Mutating a minibinder against the MI domain of rat programmed cell death protein 4

The surface that the binder covers on the MI domain of rat programmed cell death protein 4 is mostly helical. One helix offers a glycine, an alanine and branched hydrophobic side chains alongside glutamines and an arginine. Leucines and prolines adjoin it, as does a more polar stretch bearing asparagine and aspartate.

Target sequence: AFEKTLTPIIQEYFEHGDTNEVAEMLRDLNLGEMKSGVPVLAVSLALEGKASHREMTSKLLSDLCGTVMSTNDVEKSFDKLLKDLPELALDTPRAPQLVGQFIARAVGDGILCNTYIDSYKG

Starting minibinder, 63 residues: PPEDMTMVELVRAGKKKAFVRRLKENYGLSPRQARLVWRLMRRILKKLGELDEDAEEEEEEEQ

In silico complex, binder last:
């Protein structure tokens, strides 16, 4: 249900690039604790897509953080991505490189704190 | 040459200085932020079996 509802929204976002549209749709869904699943799904879809989709995903995360999501939601998302990484790498051999790039971008955008990276125990 | 290597390749080769410079140039990270990401990437690659635990790093920690 979650993935079936959100996948079309993210795929349309890859077509139009309107982060405000995505934010409005997410508010309407009232996701609560499931908010951290949105970056997980977006990154997962972008791993299969073009480099432009990966850039759009980074921009989406930065725009959603502080409006629809907290930094805590983003941290939970990356915890899940890193936990899933061995499985992601089976389908996308470059996944460790690409997820590393998403992490570096998020740190540079200020949506992942130094304390998160310092505390990660994988 | 380091400029032709990906982030993962730099970590596997133990080229910490080049990795830190890459992240400063590409993402605007401070040296501390880049070193934290370096550590994270090493942990990730070790978990995936893609990093030799005995691999030597080029540099020690920042003074």

At the start, binder Thr6, Met7 and Val8, where helix 1 begins, meet target Gln97. Leu23 and Tyr27 of the binder's helix 2 cover target Ala104, and helix 3 runs from target Val107 and Asn114 across to Leu85, Pro86 and Pro96. Every structure and binding outcome here comes from prediction, with nothing measured. Each trial mutates the incumbent, the best design so far, and is compared with it.

Trial 1 is R43K, in helix 3. This variant is predicted to be no different from the incumbent in binding. Binder Arg43 hydrogen-bonds to the backbone of target Tyr120 and lies near the like charge of target Lys121. Lysine keeps the bond without that close approach, while binder Gln33 loses its hydrogen bond to target Asn114. Either long, basic donor seems to serve here. The starting design stays.

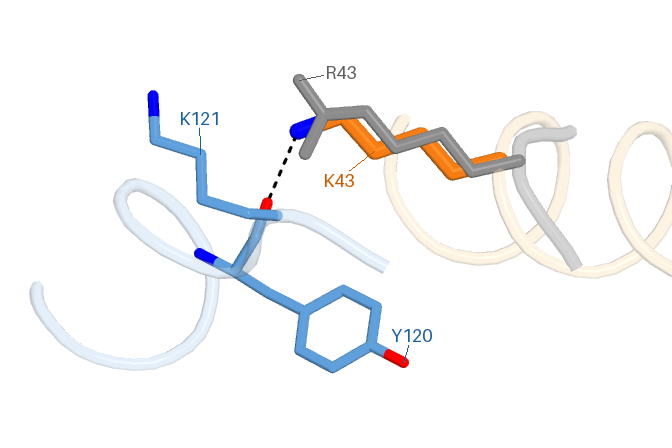
R43K beside target Tyr120 and Lys121, with the old side chain in gray, the new one in orange and target residues in blue. The close-ups each come from a single predicted structure, whose polar contacts are dashed; the description keeps to bonds found in a majority of the models.

Trial 2 is Y27Q, in helix 2. The modelled interface is plausibly far less stable after this mutation. Binder Tyr27 rests against target Ala104 and Arg105, whereas with glutamine the binder can no longer be placed reliably. An aromatic ring can cover an alanine methyl and the hydrocarbon stem of an arginine, and a flexible amide probably cannot supply that broad surface. Tyr27 is kept.

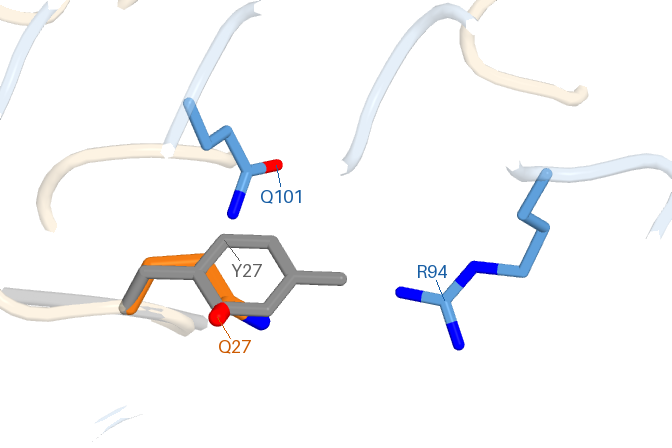
Y27Q with target Arg94 and Gln101, the old binder superimposed on the new pose.

Trial 3 is L40V, in the middle of helix 3. The variant is expected to bind the target much less tightly than the incumbent. Binder Leu40 sits among target Ile103, Ile117 and Tyr120, and the valine variant has no dependable docked arrangement. Valine is still hydrophobic, but it is shorter and less comfortable in a helix, so lost reach, a less stable helix or both may be responsible. Leu40 remains.

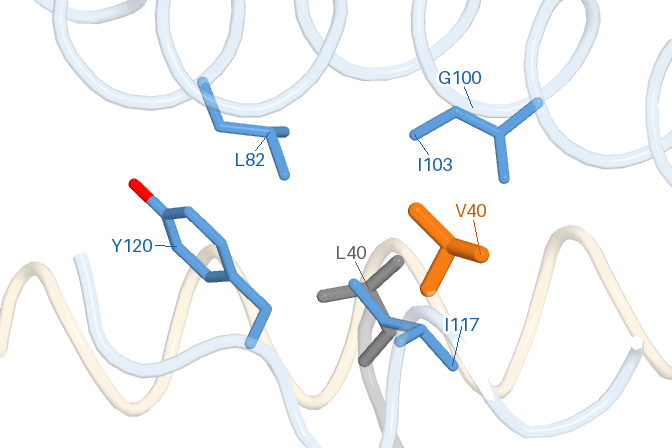
L40V among target Leu82, Gly100, Ile103, Ile117 and Tyr120.

Trial 4 is L29M, in the loop between helices 2 and 3. This variant is predicted to be a far weaker binder than the incumbent. Binder Leu29 lies against target Val107, and with methionine the binder's position becomes uncertain. Since both side chains are nonpolar, the loss suggests that leucine's compact, branched shape matters, either for this contact or for holding the turn. The mutation is dropped.

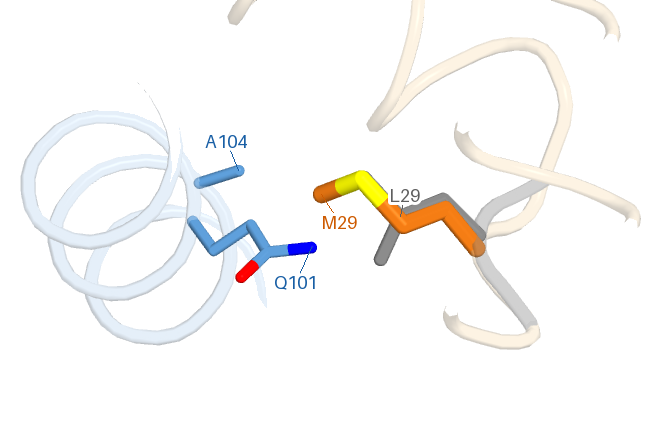
L29M with target Gln101 and Ala104, the old binder overlaid on the new pose.

Trial 5 is Q33S, early in helix 3. The computed interface is plausibly as stable as before. Binder Gln33 touches target Val107 and hydrogen-bonds to target Asn114. Serine keeps the hydrogen bond but gives up the valine contact, which appears dispensable, perhaps because binder Leu29 also covers that residue. The incumbent is unchanged.

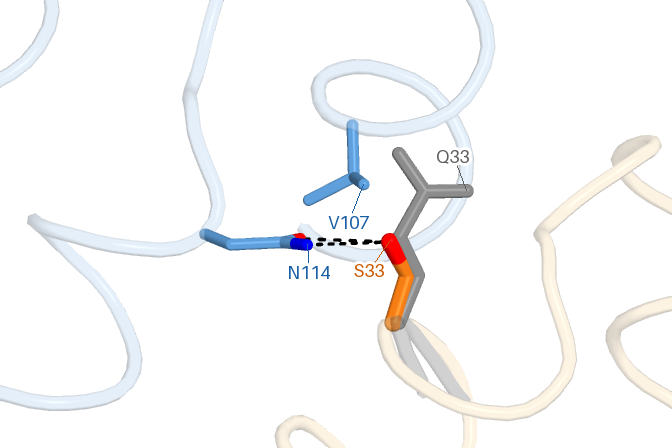
Q33S next to target Val107 and Asn114.

Trial 6 is R43W. The variant is predicted to bind less tightly than the incumbent. Tryptophan leans on target Tyr120 in place of hydrogen-bonding to its backbone. Elsewhere, binder Met7 and Ile44 gain contacts with target Gln97 and Leu85, respectively, but binder Arg39 comes near the positive charge of target Lys121 and binder Gln33 loses its bond to target Asn114. Together with R43K, this suggests that a flexible donor able to reach the backbone suits the position better than a bulky ring. Arg43 stays.

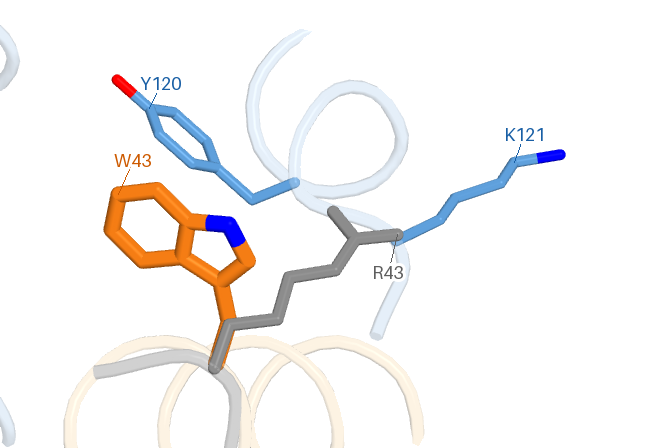
R43W beside target Tyr120 and Lys121.

Trial 7 is L36A, in helix 3. This variant is predicted to be a stronger binder than the incumbent. Binder Leu36 contacts target Asn114, Ile117 and Asp118, and alanine keeps all but the aspartate. Binder Leu40 now also reaches target Leu82, although the bond from binder Gln33 to target Asn114 disappears. Removing hydrophobic bulk beside a carboxylate may leave that charge better hydrated and let the helix settle more favorably. L36A is carried forward in the new incumbent.

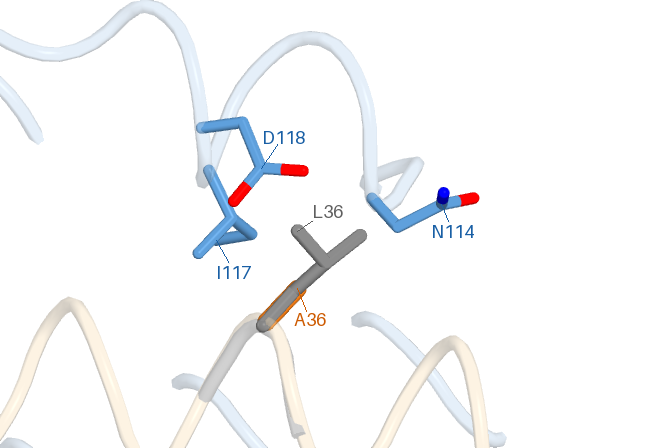
L36A facing target Asn114, Ile117 and Asp118.

Trial 8 is M41Q, in helix 3. The modelled interface is plausibly much less stable. Binder Met41 covers target Gly100, where the absence of a side chain leaves room for close packing. Glutamine instead hydrogen-bonds to the backbone of target Pro96. Helix 3 picks up other contacts, but binder Met7 and Val8 lose their backbone hydrogen bonds to target Gln97, and Met7 leaves Gly100. A polar group here appears to unsettle the neighboring attachment of helix 1. Met41 is retained.

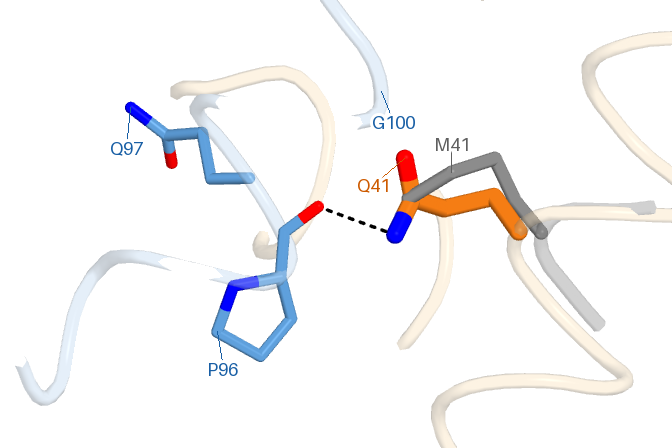
M41Q near target Pro96, Gln97 and Gly100.

Trial 9 is L48M, at the end of helix 3. The variant is expected to bind about as tightly as the incumbent. In the incumbent, binder Leu48 touches target Pro86 and Pro96, and methionine adds target Leu85. This nonpolar patch seems to accept either side chain, with no evident benefit from the extra reach alone. Leu48 stays in the incumbent.

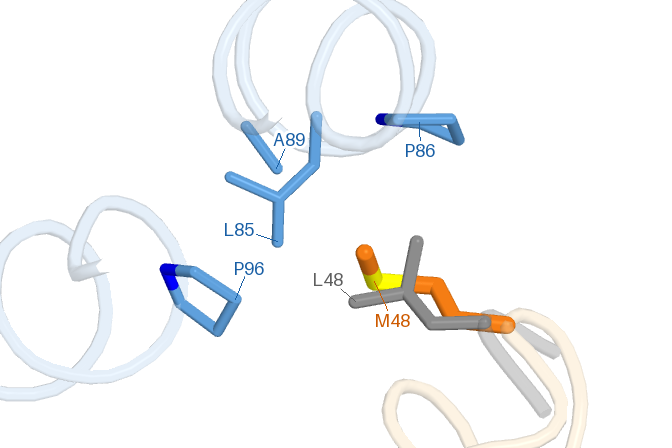
L48M with target Leu85, Pro86, Ala89 and Pro96.

Trial 10 is R39K, in helix 3. Predicted binding is no different from the incumbent's. Binder Arg39 forms a salt bridge with target Asp118, while lysine finds no lasting partner. Binder Ala36 also loses target Asn114, and binder Leu40 loses target Leu82. In exchange, binder Arg43 rests on target Tyr120 and binder Lys47 bonds to the backbone of target Lys121. The salt bridge may contribute little, or these gains may offset its loss. The mutation is not kept.

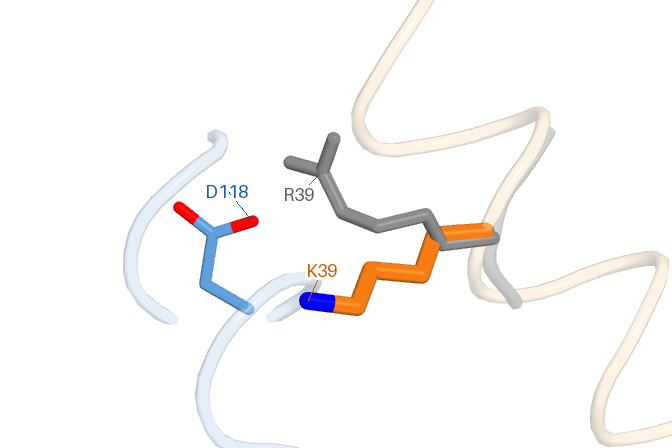
R39K opposite target Asp118.

Trial 11 is R32N, near the start of helix 3. The predicted interface is plausibly just as stable. Both arginine and asparagine only graze target Asn114, so the charge and length of this peripheral side chain probably matter little. The incumbent stands.

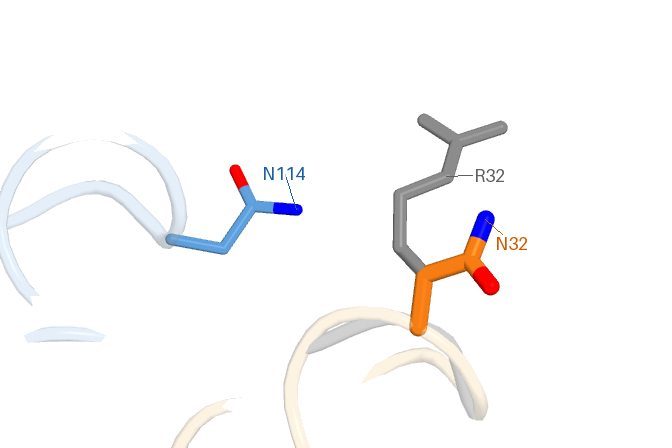
R32N near target Asn114.

Trial 12 combines M7I in helix 1, K24R in helix 2 and R32K in helix 3. The variant is computed to bind about as tightly as the incumbent. Like methionine, binder Ile7 makes a backbone hydrogen bond with target Gln97 and covers target Gly100 and Gln101. Binder position 24 has no persistent contact either way, and position 32 still only brushes target Asn114. Binder Lys47 gains target Gly122 as binder Leu40 loses target Leu82. Isoleucine seems a workable hydrophobic substitute in this combination, but none of the mutations is carried forward.

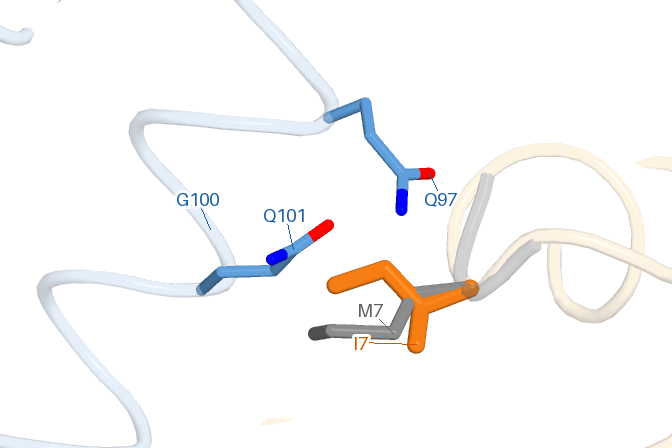
M7I with target Gln97, Gly100 and Gln101.

Trial 13 combines N26D in helix 2 with R39K and R43K. This variant is predicted to match the incumbent in binding. Binder position 26 stays out of regular contact, Lys39 gives up the salt bridge to target Asp118, and Lys43 keeps the bond to the backbone of target Tyr120. Binder Tyr27 gains packing and a hydrogen bond with target Gln101, and binder Lys47 meets target Gly122, while binder Ala36 and Leu40 lose the same contacts as in trial 10. The result agrees with the separate lysine trials, and the incumbent holds.

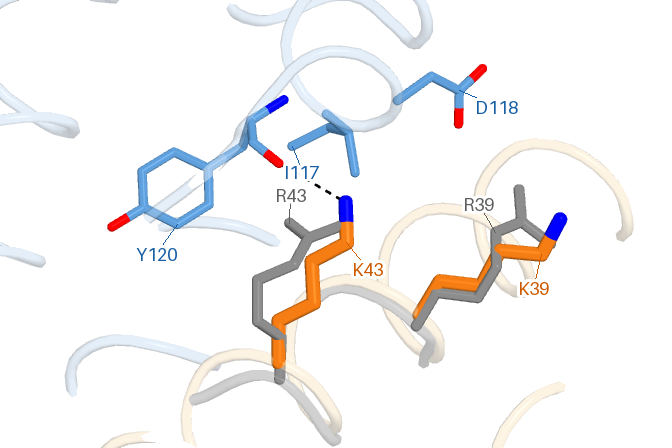
R43K and R39K alongside target Ile117, Asp118 and Tyr120.

Trial 14 combines R32K, L48M and E50M, the last in the loop after helix 3. The modelled interface is plausibly more stable. Binder Lys32 remains at the fringe of target Asn114, and binder Met48 adds target Leu85 to its proline contacts. Binder Met50 lies against target Pro96, where glutamate had no regular contact. Because L48M alone changed little, added nonpolar cover from Met50 is a reasonable guess, but E50M is not isolated and the gain belongs to the set. All three mutations enter the new incumbent.

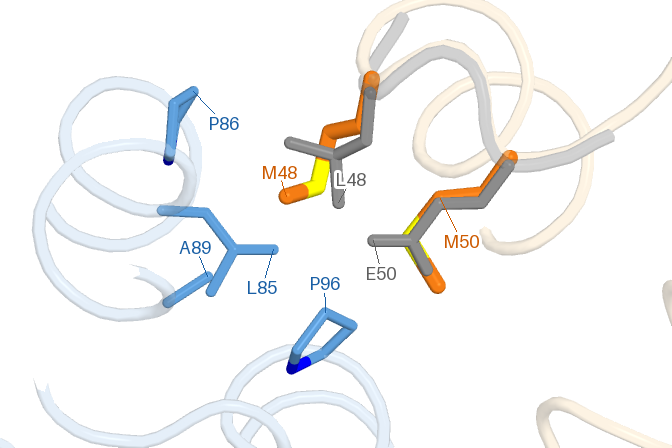
L48M and E50M around target Leu85, Pro86, Ala89 and Pro96.

Trial 15 is E58V, in the binder's acidic tail. The variant is predicted to bind more tightly than the incumbent. Neither glutamate nor valine stays in touch with the target, so the contacts do not explain the gain. E58V is carried forward.

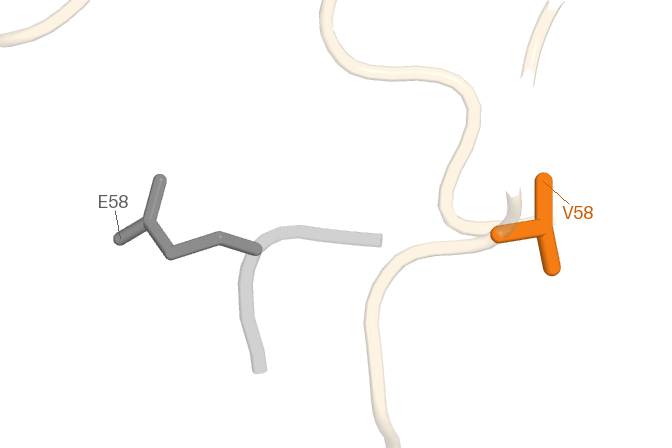
E58V with the old binder superimposed on the new pose and no target residue near enough to draw.

Trial 16 is M7A, in helix 1. This variant is expected to be a far weaker binder than the incumbent. Alanine preserves the backbone hydrogen bond with target Gln97 but no longer covers target Gly100 and Gln101. Binder Thr6, Val8 and Met41 also lose their packing against target Gln97, Pro96 and Gly100, respectively. Contacts gained by binder Leu29 with target Ala104 and by binder Met50 with target Pro96 do not compensate. Given the tolerance of isoleucine in trial 12, this position appears to need hydrophobic bulk. Met7 is kept.

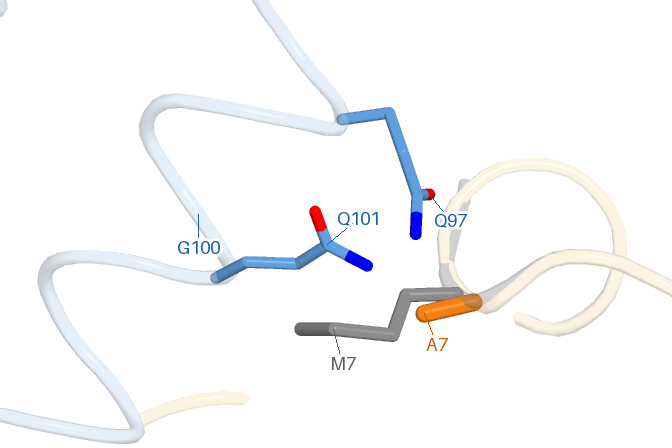
M7A with target Gln97, Gly100 and Gln101.

The best design overall is the incumbent from trial 15, carrying R32K, L36A, L48M, E50M and E58V. Its interface is modelled with confidence, and its predicted binding is far better than that of the start. In this model, binder Arg43 bonds to the backbone of target Ile117, and binder Met50 no longer holds its contact with target Pro96, a further reason for caution about trial 14.

Final sequence: PPEDMTMVELVRAGKKKAFVRRLKENYGLSPKQARAVWRLMRRILKKMGMLDEDAEEVEEEEQ

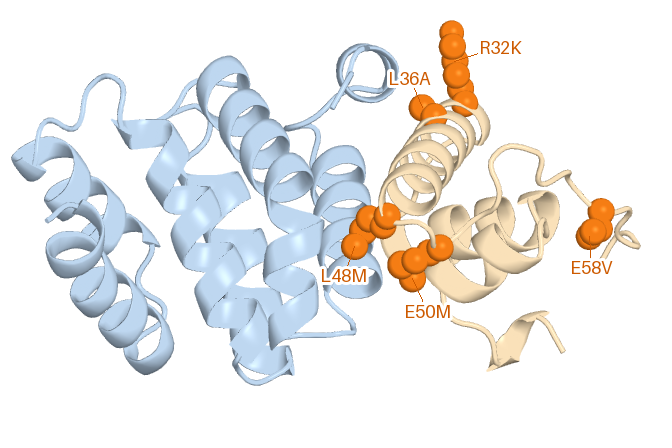
The whole final complex, with the target in pale blue, the binder in pale orange and side chains that differ from the start as orange spheres.

Against this target, the predictions favor well-fitted hydrophobic cover along the helix from target Gly100 to Val107. That means a sizeable nonpolar residue at binder position 7 and methionine at 41 over target Gly100, with the backbone hydrogen bonds from binder helix 1 to target Gln97 intact. It also means tyrosine at binder position 27 against target Ala104 and Arg105, leucine at 29 against target Val107, and leucine at 40 among target Ile103, Ile117 and Tyr120.

Around that core, they favor a small side chain at binder position 36 and arginine or lysine at 43. Leucine or methionine serves at 48, and the combination of Lys32, Met48 and Met50 is favored, as is Val58 for no visible reason. Binder positions 32, 33 and 39 tolerate the polar replacements tried. The changes to avoid are shortening position 7 or 40, putting glutamine at 27 or 41, exchanging Leu29 for methionine, and placing a bulky hydrophobic side chain at 36 or 43.